The binder covered a patch on a DUF960 domain-containing protein from Neobacillus, where an exposed strand lay beside a helical surface. The strand offered backbone groups for hydrogen bonding, and the helical part presented a mixture of charged and nonpolar side chains.

Target sequence: MFEKEKNRFVTRSVDSEVPIEIQVLIWDFIDELKEKRQSEMDYLQVFQLTIQDGVQVIINTQEEPLKEDCIKVTVPKNKMLSTRIWVMDDGNYSTMLFPSDY

Starting binder, an 85-residue miniprotein: MTELEKIAEEVKELIKEFGVERIERKDGYVKFYLKKGNFIKLYGFGNKFYLRLYRYYDDLYLVEPIDKNEDDLSKKIKEFMKKVQ

Backbone model:
């Protein structure tokens, strides 16, 4: 689940609206979370992006089992984002999408 | 000529036979329009280049990073283009 060797996709909306820097950071965060959580990694990973005190914050949550992790990242001010992003693994692929893309 | 421009010219030559209809240059990326609504975006960022293949029929971008110092760039691009089908 979320193996780096599997194909990874993003939706058209995510590609156009989420700066590539943030997309790469979310994939890297997935890799770290998979290493940490192992078999407890849920199929749906939720990322809440917020801007706190001029800093890009990315808050990850999953429901089963309930887990939360957070990173603060350096992103140019004009590329910071406040939005919600999903990454879903269907067994064969991982896809990054907005909830509205589902 | 920037590094992104140099790689873009190499990619252009490598994908020429697959039917490039138009090339659009944007701030930070180059977009290659292909047949049937497919396209490739080439981003330059950090020490790497990133390819995004848009496949119209599934409306998704395949994520494929390529090292800018890749000795077998031609092989990598051709393998990537097979995913366009």

All structures and outcomes here were computed, not measured, so even plausible effects on binding remain predictions.

In the starting model, the binder's fifth strand paired with the target strand through backbone hydrogen bonds, Y61 to target V10 and V63 to target R8. Binder L60 and L62 both lay against target F9. Two salt bridges joined binder K41 to target D15 and binder D59 to target R12, while binder Y43, F45 and Y50 rested on target I20, E21 and V24, respectively. Below, residues belong to the binder unless marked as the target's. Each variant was compared with its parent, the best design up to that point.

The first variant, K41L, was expected to be a weaker binder than the starting design. On the third strand, lysine had formed a salt bridge with target D15, whereas leucine leaned against target I20. Y56 and D59 gained hydrogen bonds to target R12, though Y61 lost contact with that arginine. The added nonpolar contact apparently did not repay the loss of a charge partner for the aspartate.

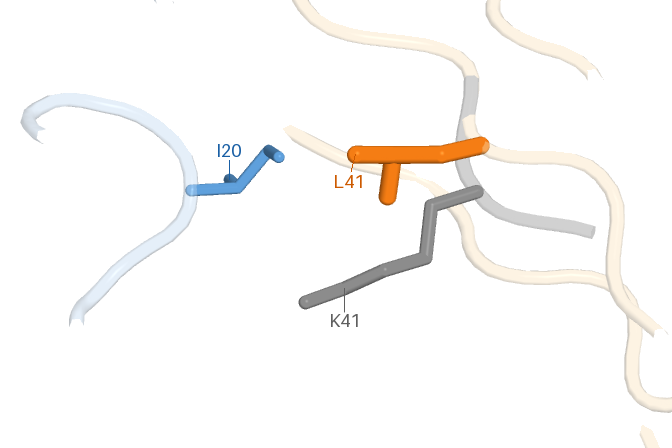
K41L beside target I20, with the old binder overlaid on the new pose; in the close-ups, old side chains are gray, new ones orange and target residues blue. Dashes in these pictures mark polar contacts in a single prediction; some don't hold up in repeat predictions, and the text doesn't count them.

R52M was strongly favored by the calculation. The arginine, on the fourth strand, had only grazed target D15, I20 and Q23, but methionine settled against I20. Elsewhere, loop residue D27 gained hydrogen bonds to target N78 and K79, and F45 left target E21. A charged group is costly to shield from water unless it finds a good partner, so a flexible nonpolar chain probably suited the isoleucine better. This variant became the parent.

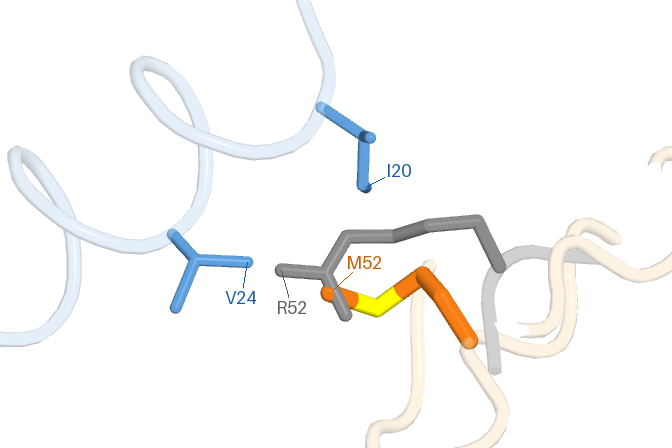
R52M with target I20 and V24, the old binder superimposed on the new pose.

At the same position, M52D was expected to give a much weaker binder. The short aspartate hardly reached target I20. Y29 also lost its contact with I20, and Y54 lost its hydrogen bond and packing with target D15, although K31 picked up a salt bridge to D15. Methionine had now outperformed a side chain of either charge, which suggested that this site preferred nonpolar contact.

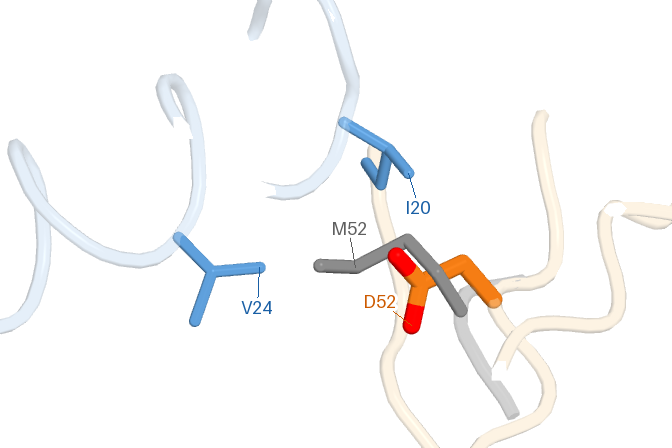
M52D shown with target I20 and V24.

The calculation disfavored E17D/F39E/K48R. Position 17, in the first helix, made no lasting contact with the target before or after. On the third strand, F39 had lain against target D15, and glutamate instead formed a salt bridge with target R12. R48, on the fourth strand, reached target D28 for a salt bridge that lysine had not made. However, the binder moved on the surface, and D27 let go of target N78 and K79. New ion pairs thus did not guarantee a better prediction, though no single mutation could be blamed.

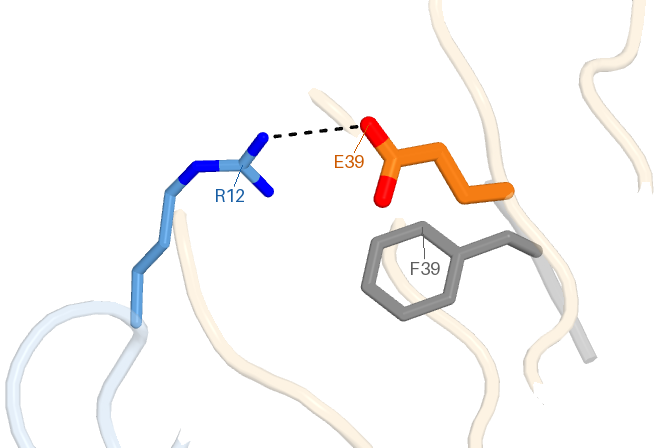
F39E and target R12, with the old binder overlaid on the new pose.

D27R/D59E/Y61N was expected to bind far more weakly than the parent. Arginine at 27 gave up the loop's contacts with target N78 and K79, perhaps because a positive charge sat poorly near that lysine. D59 had held target R12 by a salt bridge and a backbone hydrogen bond, while the longer glutamate only brushed target V10, T11 and R12. Asparagine at 61 kept the strand pairing with target V10 and hydrogen-bonded to target D15, but lacked the ring that had covered V10, R12 and D15. Any of these losses could have contributed.

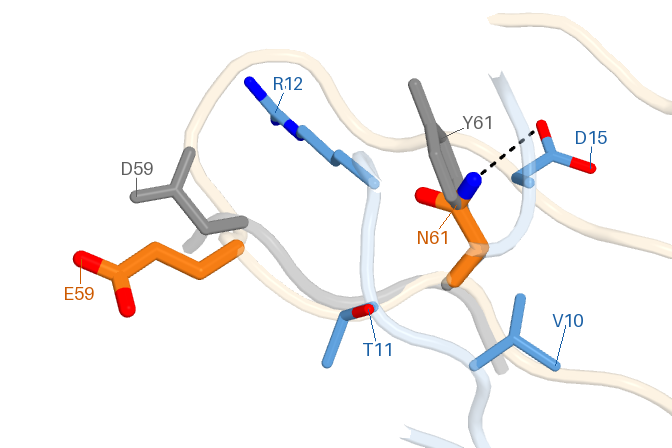
Y61N and D59E with target V10, T11, R12 and D15.

F39L/F45A/Y61F was heavily disfavored by the calculation. The smaller side chains at 39 and 45, both on the third strand, no longer reached target D15 and L25, respectively. Phenylalanine at 61 preserved the tyrosine's backbone bond and its packing with target V10, R12 and D15. The binder also shifted, separating D27 from target N78 and K79. Lost aromatic coverage was a plausible cause, but a role for the missing tyrosine hydroxyl could not be excluded.

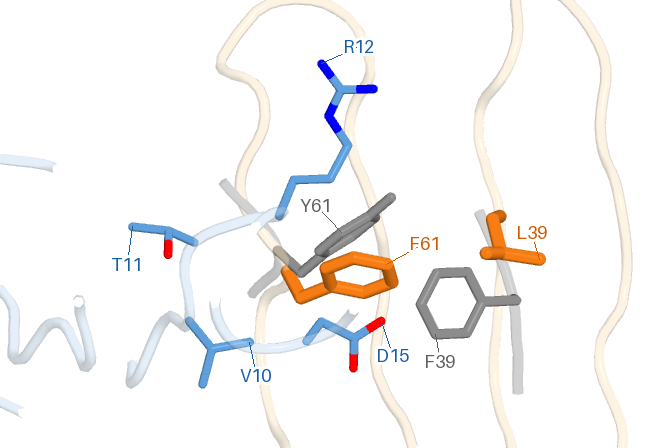
Y61F and F39L with target V10, T11, R12 and D15.

With D59A alone, the design was expected to be a much weaker binder. The aspartate, in the loop before the fifth strand, had engaged target R12 through both side chain and backbone. The alanine variant could not be placed reliably on the target, so its contacts were unknown. Alanine cannot form a salt bridge, and the result suggested that this one helped locate the binder, although the aspartate may also have shaped the loop.

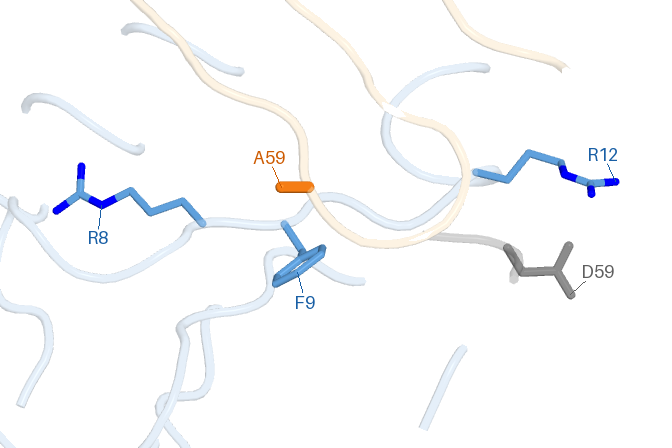
D59A with target R8, F9 and R12, the variant superimposed on the parent's pose.

Y54F left the predicted binding essentially unchanged. This fourth-strand tyrosine had hydrogen-bonded to target D15 and Q23 while its ring lay against D15 and I20. Phenylalanine kept the ring contacts and dropped the hydrogen bonds. The hydroxyl seemed to add little, possibly because bonding to the target merely replaced bonding to water. The parent kept its tyrosine.

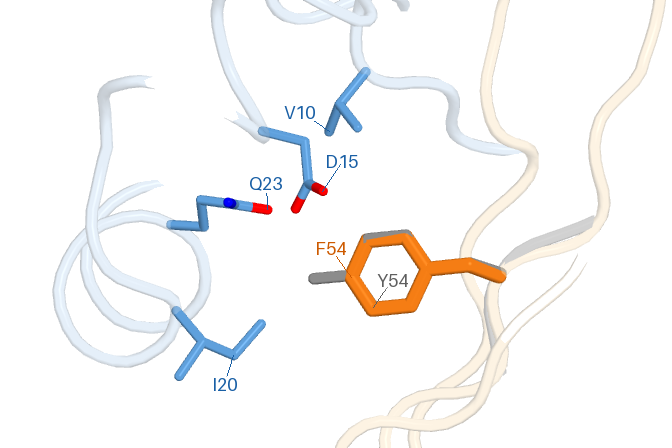
Y54F among target V10, D15, I20 and Q23.

F18Y/R25K/Y29L was expected to be a stronger binder. Position 18, in the first helix, and position 25, on the first strand, had no persistent target contact in either form. On the second strand, Y29 had rested on target I20, which leucine scarcely reached. Packing between D27 and target K79, and between Y43 and target V24, also disappeared. The contacts did not explain the gain, and no mutation could be credited separately. All three were carried forward in the new parent.

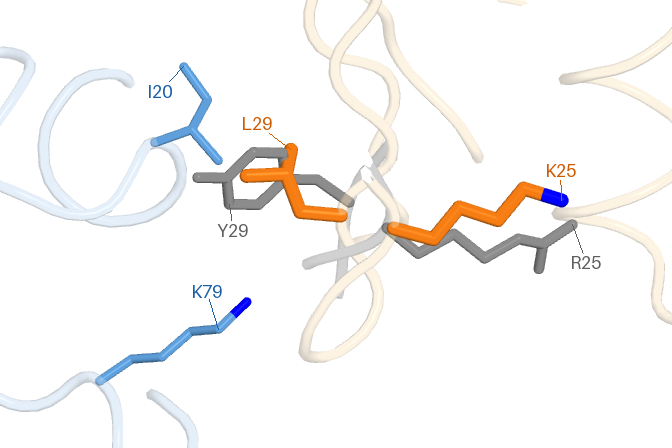
Y29L and R25K with target I20 and K79.

The calculation came out strongly against L62F. In the paired fifth strand, leucine had fitted against target N7 and F9, but phenylalanine touched only F9. The binder changed position and lost contacts well beyond the mutation: D27 with target K79, F39 with target D15 and K41 with target I20. Y50 gained contact with target V24. The rigid ring may have been too bulky to fit without displacing the rest of the sheet.

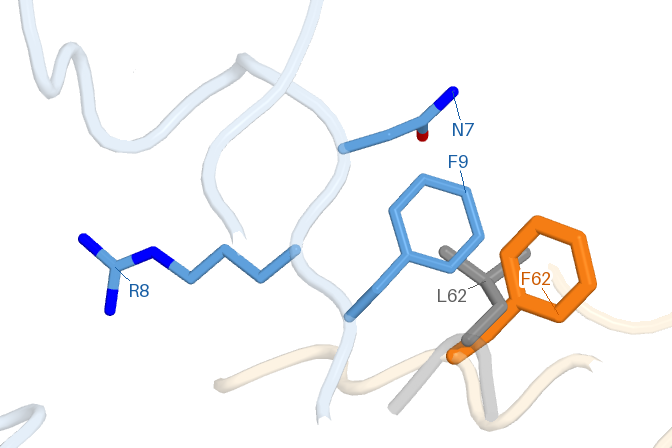
L62F beside target N7, R8 and F9.

For Y43M/D59E/L60Y, the expectation was a weaker binder. Methionine at 43, on the third strand, kept contact with target I20 and added E21. Tyrosine at 60, on the fifth, retained target F9 and T11 and extended to T95. Glutamate at 59 made a backbone hydrogen bond with target R12 in place of the aspartate's salt bridge. Loss of that bridge was a reasonable suspect, given D59A and the earlier D59E combination, but glutamate was never tested alone.

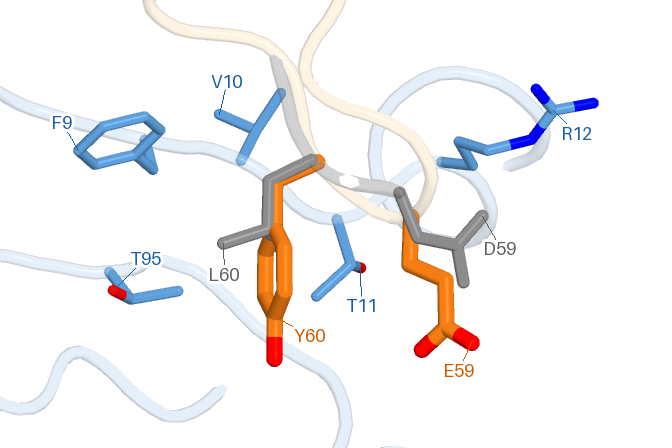
L60Y and D59E with target F9, V10, T11, R12 and T95.

L62Q was neither favored nor disfavored by the calculation. Glutamine stayed against target F9 and replaced leucine's packing on target N7 with a hydrogen bond. Set beside L62F, this suggested that size and flexibility mattered more here than a purely nonpolar side chain. Leucine remained in the parent.

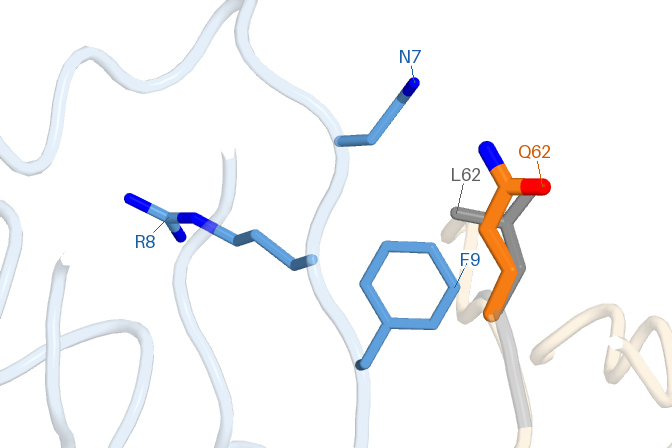
L62Q beside target N7, R8 and F9.

F45L/Y50F/L62Q was likewise expected to bind about as well as the parent. Glutamine again met target N7 and F9 in the same way. Leucine at 45 lost the contact with target L25, and position 50, on the fourth strand, had no stable contact with either ring. V63 gained contact with target W27. The ring at 45 therefore appeared dispensable, at least in this combination. The parent was retained.

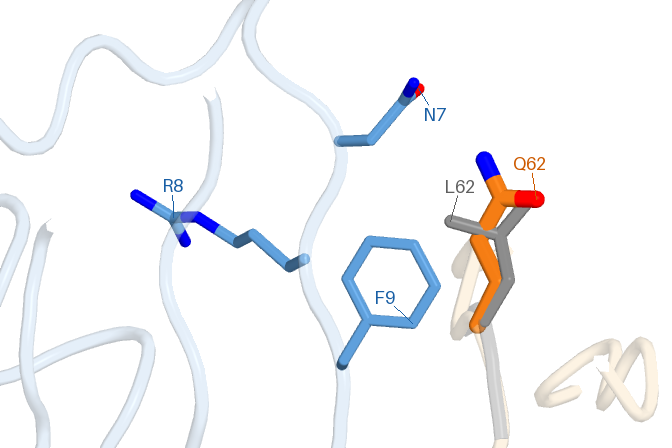
L62Q, as part of the triple variant, with target N7, R8 and F9.

The calculation disfavored F45T/M52W/V63Y by a wide margin. Threonine at 45 lost target L25. Tryptophan at 52 kept target I20, added V24 and hydrogen-bonded to Q23. Tyrosine at 63 preserved the backbone bond and packing with target R8 but exchanged target V10 for W27. Meanwhile, D27 lost its bond to target K79, and F39 and Y54 lost interactions with target D15. Since losing L25 had just been tolerated, crowding by the larger rings was a plausible, though unisolated, explanation.

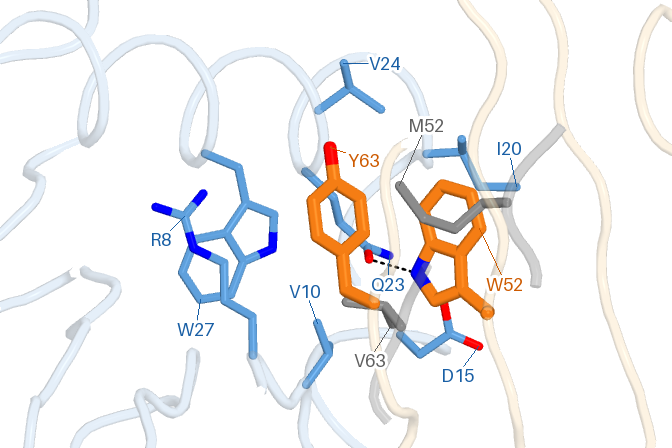
V63Y and M52W with target R8, V10, D15, I20, Q23, V24 and W27.

K31V made no appreciable difference to the predicted binding. This second-strand lysine had been only marginally in touch with target D15, and valine made no sustained contact. Unlike K41, it apparently contributed little despite lying near the same aspartate. The mutation was not kept.

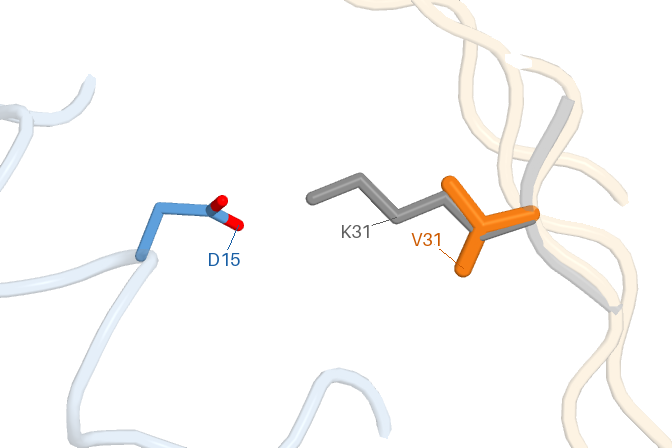
K31V shown with target D15.

Y56F/L60D/L62V was expected to be a far weaker binder. Position 56, on the fourth strand, lost its contact with target R12. Aspartate at 60 abandoned target F9 and T11, and valine at 62 left target N7 and F9, only skimming target K72. The binder adopted a different pose altogether. Changing both leucines around F9, one to a charged residue, may have undermined the strand pairing, though the three effects could not be separated.

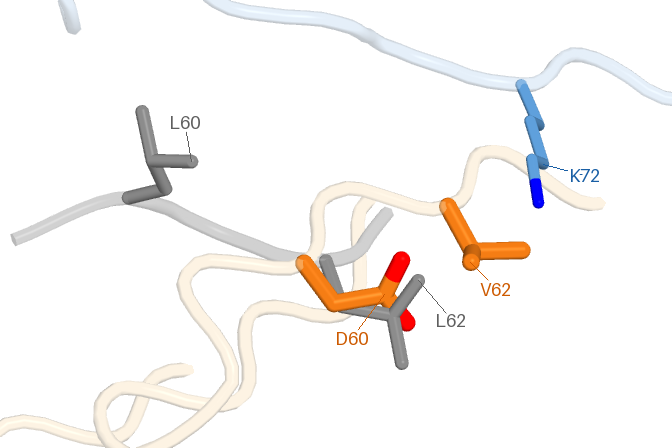
L62V and L60D with target K72, the old binder overlaid on the new pose.

The best design overall was the last parent, which carried F18Y/R25K/Y29L/R52M. It was expected to be a much stronger binder than the starting design, and its interface was modelled with confidence.

Final sequence: MTELEKIAEEVKELIKEYGVERIEKKDGLVKFYLKKGNFIKLYGFGNKFYLMLYRYYDDLYLVEPIDKNEDDLSKKIKEFMKKVQ

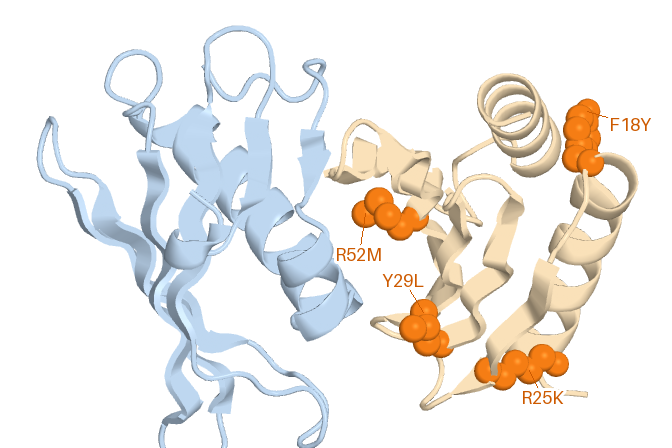
The whole final complex, with the target pale blue, the binder pale orange and side chains that differ from the start as orange spheres.

For this target, the predictions favored a binder strand paired with target R8 and V10 through positions 63 and 61. Around it, the best design kept tyrosine at 61, valine at 63 and leucine at 60, although these were only altered in combinations. Single mutations gave firmer guidance: aspartate at 59 for target R12, lysine at 41 for target D15, methionine at 52 against target I20, and leucine or glutamine at 62 beside target N7 and F9. The hydroxyl at 54, the lysine at 31 and probably the ring at 45 were optional. The calculations argued against a charge at 52, a bulky ring at 62 and removal of either salt bridge, and they tended to disfavor variants that gained local contacts while displacing the binder.